User: The target is the DUF1127 domain-containing protein from Rhodobacter: MTFAASLALPRRLTLEPIARKIEQFRAARAKHSKYLALLDELQNMSNRDWDDIGLSRLNAHEIARQTVYGR

The starting nanobody, numbered sequentially along its chain, is: QVQLQESGGGLVQAGGSLRLSCATSTHTFSRYHMAWFRQAPGKEREFVAVLYKRTGFTDYANSVKNRFTISRDNAKNTVYLQMNSLKPEDTAVYYCAAGRAFIPPLGIYEVDNWGQGTQVTVSS

Here is the predicted structure of the unmutated complex.
């Protein structure tokens, strides 16, 4: 969630923890967006492309997750 | 057969920057994911960066993350590799690659075509 309105009231001590949490949230959303983009690319590969690499389209979600999140 | 033409290699001091270019045809650029690989003498060719054609998703080898940026110019059918903060360890022949299936965490790179390569030498 974006705190555009709440940014009008920060104190230095409260700003640093809030800014860190906002950045953590933005980083998580950025990773999820990358996961969705990769999954879209994998799902748009042809059946021949999947056969050529010896993997199953059924594993596309797992492959995208491993690529972006590492596990 | 797809034709890929690299340029932009050369000699640079450590800490310096270079931008590599890979020009191709419209058909190649619209059909294939684009990637950069490199090969140092006596070593296997290794993955550097990928740009997926459909979504623009990018990924990088850990050794170059945050220093290298892959990008493209659709009007020129050209893919770039911006290399910043270069280290002697980055010395290699850099190859442009086009392929329809790249899965970095599995080490799977189905390259349909390679460029001729361009030498990058980073001096200390």
């Amino acid at each position: 969630m974006t705190f555009a309105a709440s940014l009008a009231l920060p104190r230095r001590l409260t700003l640093e923890p809030i800014a860190r949490k906002i950045e953590q949230f933005r980083a998580a959303r950025a990773k999820h967006s990358k996961y969705l983009a990769l999954l879209d690319e994998l799902q748009n590969m042809s059946n021949r492309d999947w056969d050529d690499i010896g993997l199953s389209r059924l594993n596309a979600h797992e492959i995208a997750r491993q690529t972006v999140y590492g596990r | 057969q797809v034709q890929l033409q690299e340029s932009g290699g050369g000699l640079v001091q450590a800490g310096g920057s270079l931008r590599l270019s890979c020009a191709t045809s419209t058909h190649t650029f619209s059909r294939y994911h684009m990637a950069w690989f490199r090969q140092a003498p006596g070593k296997e060719r290794e993955f550097v960066a990928v740009l997926y054609k459909r979504t623009g998703f990018t990924d990088y080898a850990n050794s170059v993350k945050n220093r290298f940026t892959i990008s493209r110019d659709n009007a020129k059918n050209t893919v770039y590799l911006q290399m910043n903060s270069l280290k002697p360890e980055d010395t290699a022949v850099y190859y442009c690659a086009a392929g329809r299936a790249f899965i970095p965490p599995l080490g799977i790179y189905e390259v349909d075509n390679w460029g001729q390569g361009t030498q990058v030498t980073v001096s200390s």

Model: All structures and binding effects here come from computed predictions of the interface, not from measurements.

User: What does Thr55Ala do in the binder's CDR2?

Model: It ranks worse than the start. Neither version docks reliably, so contacts cannot explain the cost of trimming threonine.

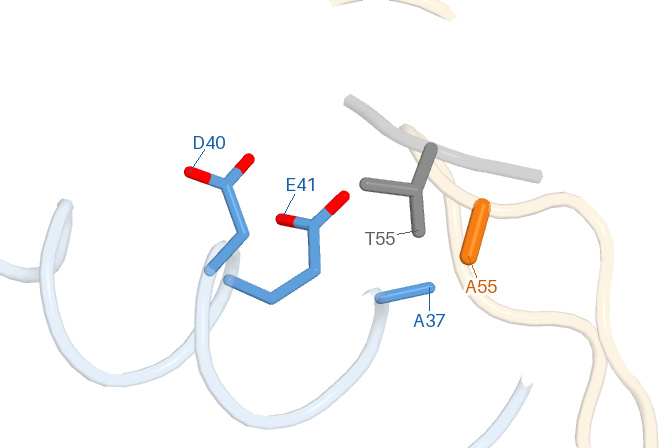
Thr55Ala, with the old side chain gray, the new one orange, and target Ala37, Asp40 and Glu41 blue. Only one of the repeated predictions is pictured each time, with dashes for its possible hydrogen bonds; some don't hold up in repeat predictions, and the text doesn't count them.

User: And Thr55Asp?

Model: The calculation disfavors it too. Aspartate adds a negative charge, but the binder's placement remains too uncertain to say what that charge meets.

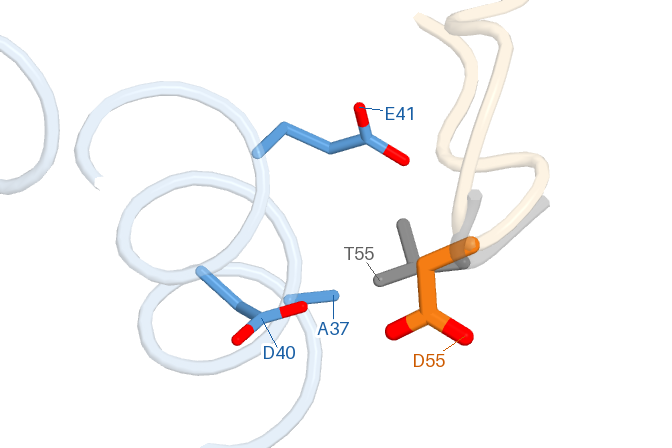
Thr55Asp with target Ala37, Asp40 and Glu41.

User: What about Thr55Leu + Arg100Asn + Ala101Gln + Glu110Ile?

Model: This is inferior to the start by the score. It removes a CDR2 hydroxyl and two CDR3 charges, but no trustworthy pose emerges, and no single replacement can be blamed.

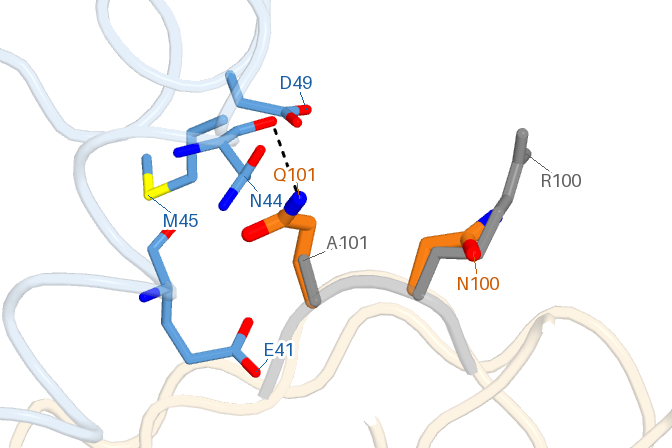
Ala101Gln and Arg100Asn, the old binder overlaid on the new pose, with target Glu41, Asn44, Met45 and Asp49.

User: How does Tyr52Ser fare?

Model: It is predicted to weaken binding. CDR2 keeps a hydroxyl and loses an aromatic ring, though the docking is too doubtful to show why that matters.

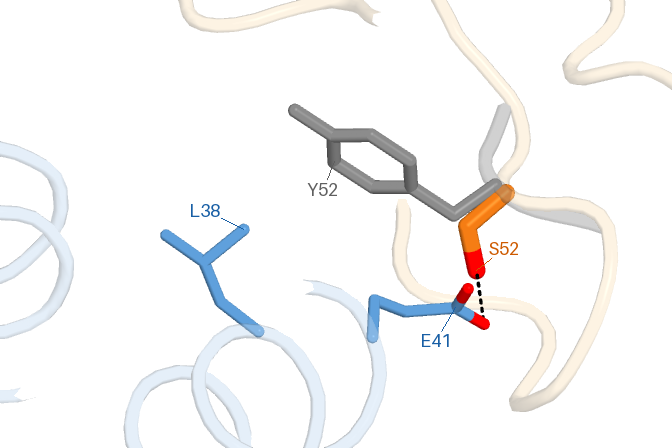
Tyr52Ser with target Leu38 and Glu41.

User: And Thr55Ile?

Model: It ranks worse, again without a dependable pose. Isoleucine keeps threonine's branching but lacks its hydroxyl, as do alanine and aspartate, so that group may be useful.

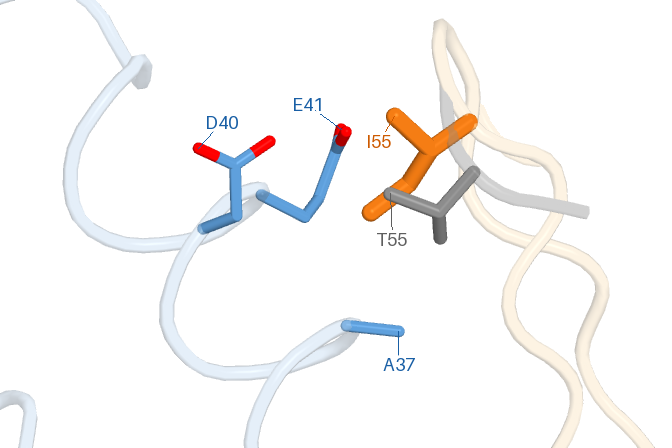
Thr55Ile with target Ala37, Asp40 and Glu41.

User: What comes of Tyr52His + Arg54His + Phe57Glu + Glu110Lys?

Model: This step is disfavored, and the start remains the current lead. It remodels CDR2 and reverses a CDR3 charge, with no settled interface to explain the result.

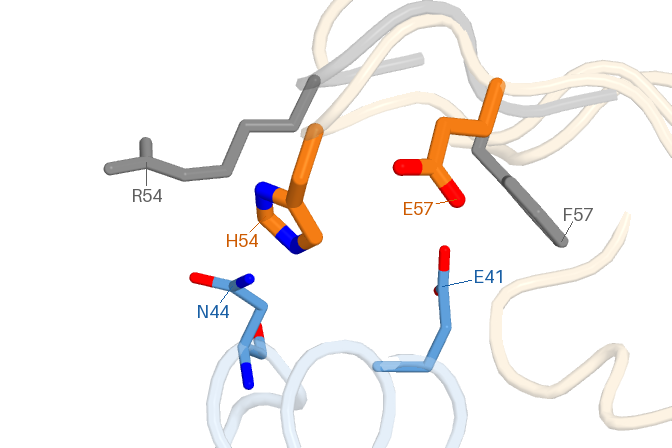
Arg54His and Phe57Glu, the old binder overlaid on the new pose, with target Glu41 and Asn44.

User: What does Pro105Phe do in CDR3?

Model: It ranks far better and becomes the current lead. The binder now docks convincingly, with its Phe105 against target Gln66 and Thr67. The ring may supply useful surface against that helix, or removing proline may free the loop to adopt a better shape.

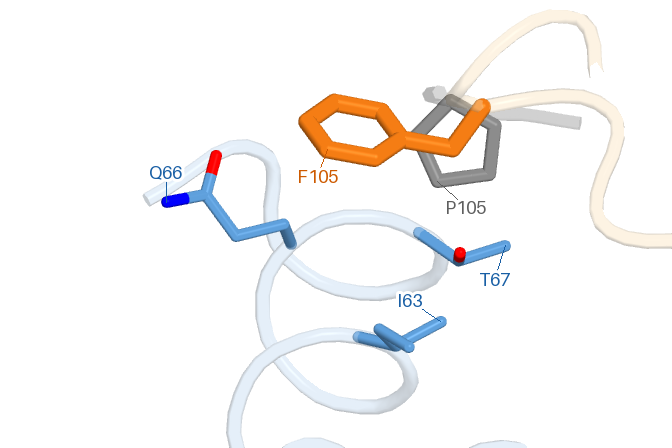
Pro105Phe with target Ile63, Gln66 and Thr67.

User: On that background, what about Ser30Arg?

Model: The ranking is essentially unchanged, so serine stays. Neither side chain at this CDR1 position keeps in touch with the target, which probably explains the indifference.

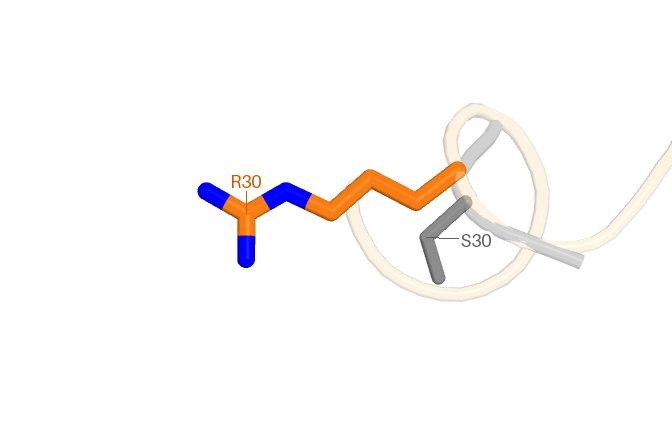
Ser30Arg, with no target residue near enough to draw.

User: And Glu110Asn in CDR3?

Model: It is predicted to bind more weakly and is dropped. Binder Glu110 rests on target Ile53, whereas the shorter asparagine finds no lasting partner, and the pose shifts. Binder Asp59 gains a salt bridge to target Lys34, and binder Ala101 meets target Met45. However, binder Thr55 loses its hydrogen bond to the backbone of target Ala37, and binder Phe57 leaves target Leu38 and Val68. The losses apparently outweigh the gains.

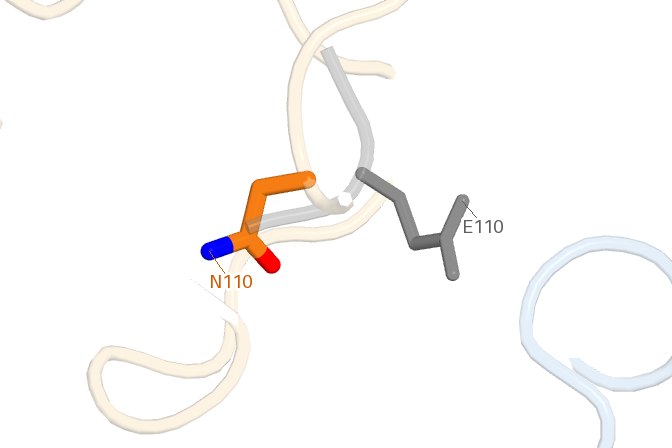
Glu110Asn, the old binder overlaid on the new pose, with no target residue near enough to draw.

User: What about Glu110Arg?

Model: The calculation favors it, making it the current lead. The side chain's contact moves from target Ile53 to Asp52. A long, positive residue plausibly suits that acidic neighbor. Reach probably matters too, since merely removing the negative charge with asparagine does not help.

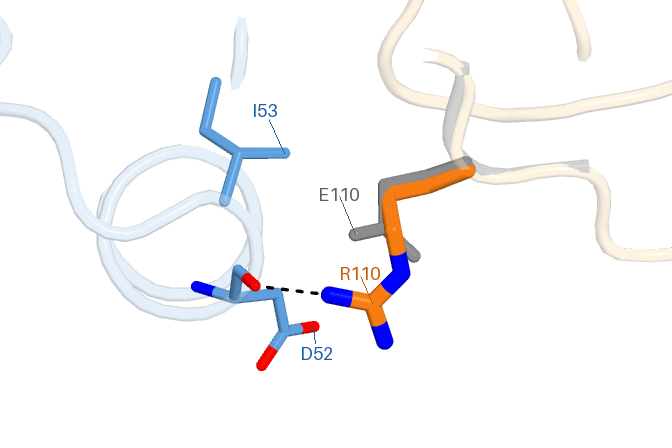
Glu110Arg with target Asp52 and Ile53.

User: How does Tyr52Leu compare?

Model: It ranks far worse, so tyrosine stays. Binder Tyr52 lies against target Leu38 and Glu41, and with leucine the complex no longer has a reliable arrangement. Tyrosine's broad ring and polar tip may fit this partly greasy, partly charged patch in a way that neither leucine nor serine can.

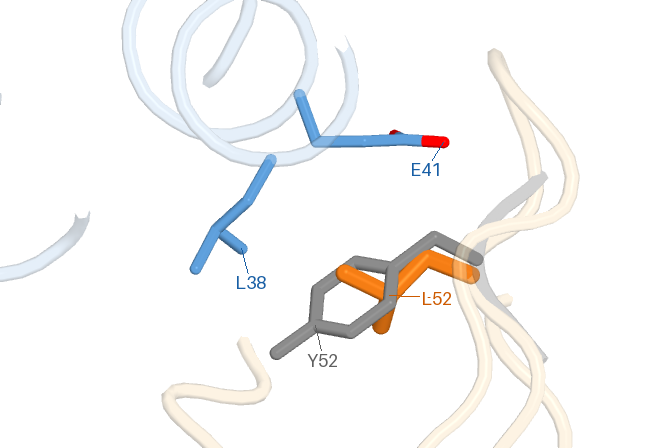
Tyr52Leu with target Leu38 and Glu41.

User: And Ile103Val in CDR3?

Model: It is about level by the score and is not adopted. Binder Ile103 touches target Ile53 and Ile63, while valine, a carbon smaller, retains only Ile63. The extra reach seems dispensable.

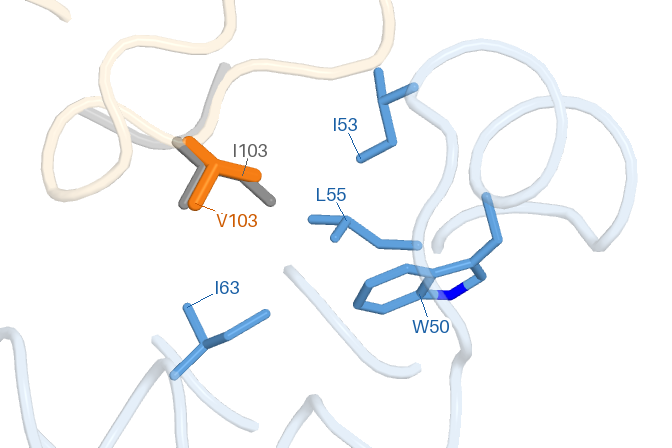
Ile103Val with target Trp50, Ile53, Leu55 and Ile63.

User: What happens with Leu106Tyr?

Model: It is predicted to strengthen binding and is carried forward. Leucine at this CDR3 position meets only target Ile63. Tyrosine keeps that contact, extends to target Leu55 and Gln66, and hydrogen-bonds to Gln66. A ring with a polar group seems well matched to a hydrophobic patch with a polar edge.

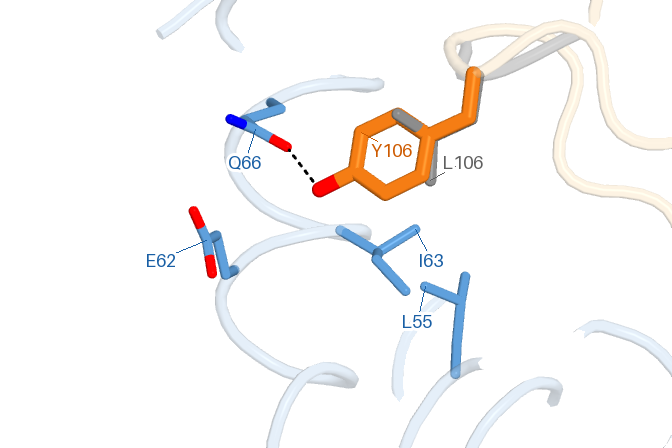
Leu106Tyr with target Leu55, Glu62, Ile63 and Gln66.

User: And Phe29Leu in CDR1?

Model: It ranks about the same, leaving the current lead in place. Neither residue engages the target consistently.

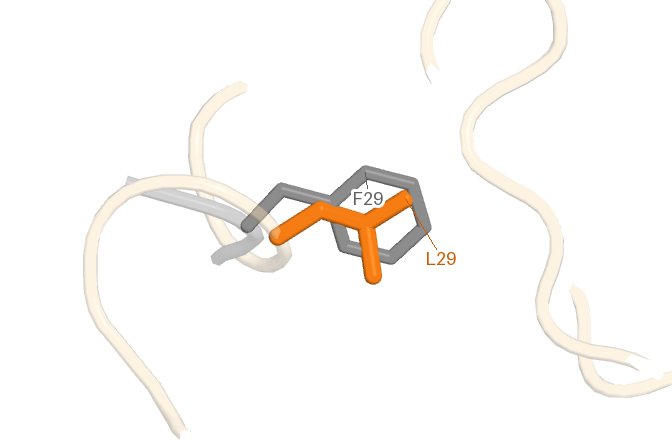
Phe29Leu, with no target residue near enough to draw.

User: What about Tyr52Leu + Phe57Leu + Ile103Trp + Arg110His?

Model: This step is far inferior by the score and is discarded. In CDR2, Leu52 keeps target Glu41 but loses Leu38, while binder Leu57 keeps target Lys34 and Ala37 but gives up Leu38, Thr67 and Val68. In CDR3, Trp103 holds target Ile63 and trades Ile53 for Leu38 and Leu42. Binder His110 still touches target Asp52 and Ile53, but lacks the hydrogen bond that arginine makes to the Asp52 backbone in the current lead.

Elsewhere, binder Asp59 gains a salt bridge to target Lys34, binder Thr55 loses its bond to target Ala37, and binder Phe105 leaves target Gln66. Shrinking the CDR2 aromatics is a plausible cause, though only Tyr52Leu is shown to be costly alone.

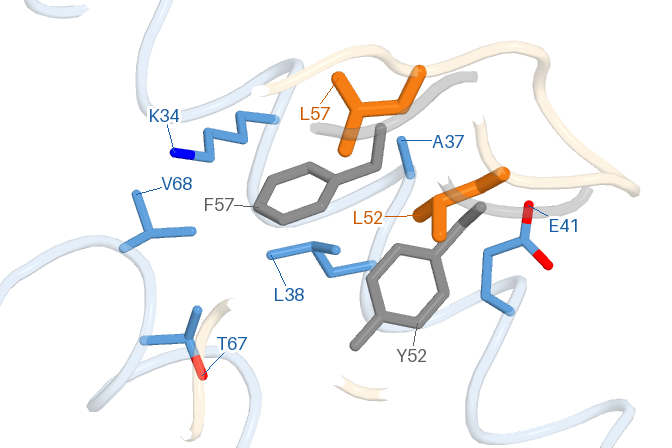
Phe57Leu and Tyr52Leu with target Lys34, Ala37, Leu38, Glu41, Thr67 and Val68.

User: How does Gly56Leu fare in CDR2?

Model: The calculation has no real preference, so glycine stays. Both residues only graze target Glu41, so the added bulk seems to find little to hold. Binder Arg100 loses contact with target Asp49 at no evident cost.

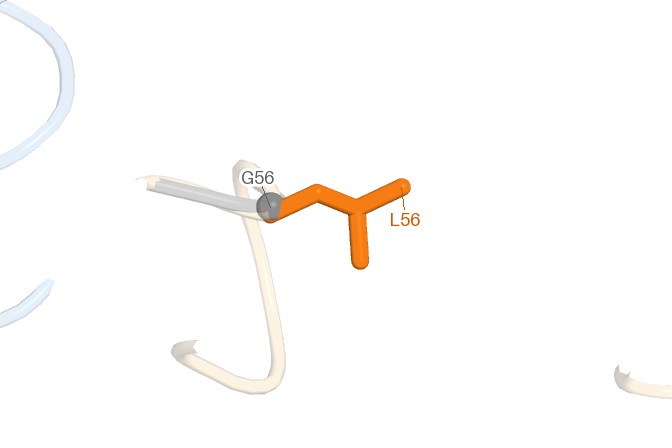
Gly56Leu, with no target residue near enough to draw.

User: And Phe29Leu + His33Ser + Phe105Val + Tyr106Trp?

Model: This design is predicted to bind more tightly and becomes the current lead. Binder Trp106 keeps tyrosine's contacts, including a hydrogen bond to target Gln66, and spreads onto target Asn59 and Glu62. Binder Val105 still sits against target Gln66 and Thr67, so those contacts need no ring. In CDR1, position 29 stays uninvolved, and Ser33 gives up histidine's faint touch on target Glu41.

Binder Ala101 also gains target Met45, while binder Phe57 and Arg100 lose close packing with target Ala37 and Asp49, respectively. Tryptophan's wider face is a reasonable explanation for the gain, but no step isolates it.

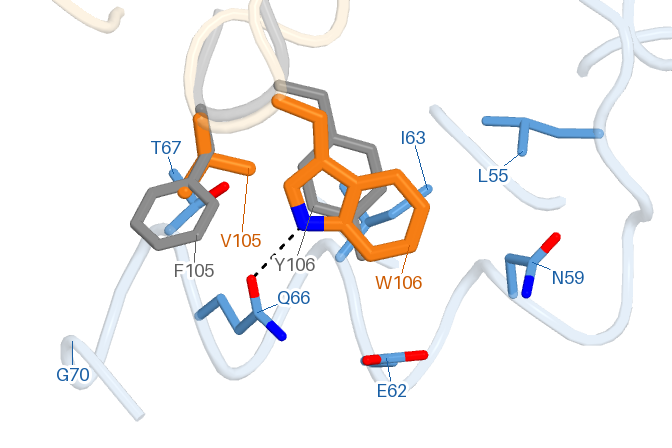
Tyr106Trp and Phe105Val with target Leu55, Asn59, Glu62, Ile63, Gln66, Thr67 and Gly70.

User: Which design is best overall?

Model: The one carrying Phe29Leu + His33Ser + Pro105Val + Leu106Trp + Glu110Arg ranks far better than the start and has a confidently predicted interface: QVQLQESGGGLVQAGGSLRLSCATSTHTLSRYSMAWFRQAPGKEREFVAVLYKRTGFTDYANSVKNRFTISRDNAKNTVYLQMNSLKPEDTAVYYCAAGRAFIPVWGIYRVDNWGQGTQVTVSS

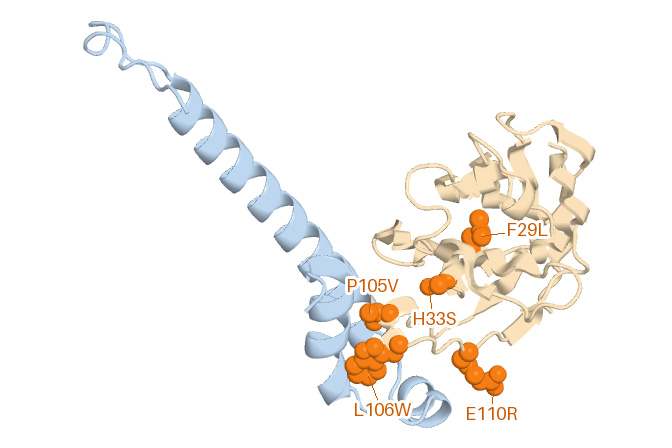
The final complex, with the target pale blue, the binder pale orange and side chains that differ from the start as orange spheres.

User: What does this target want from a binder?

Model: The predictions favor an interface shared by CDR2 and CDR3. In CDR2, they favor aromatics, with Tyr52 on target Leu38 and Glu41, and binder Phe57 spanning target Lys34, Leu38, Thr67 and Val68. Polar partners meet the nearby acids: binder Arg54 forms a salt bridge with target Asp40, and binder Thr55 hydrogen-bonds to target Glu41.

In CDR3, they favor a hydrophobic residue such as phenylalanine or valine at 105, a large aromatic able to hydrogen-bond at 106, and a long, positive arginine at 110 beside target Asp52 and Ile53. Binder Ala101, Ile103 and Ile108 together cover the target's nonpolar Met45, Ile53, Leu55 and Ile63, and binder Arg100 makes a salt bridge with target Asp49.

The calculation disfavors proline at binder position 105, serine or leucine at 52, asparagine at 110 and, on the evidence of uncertain poses, replacing Thr55. Extra bulk at binder positions 30 or 56 brings no predicted benefit.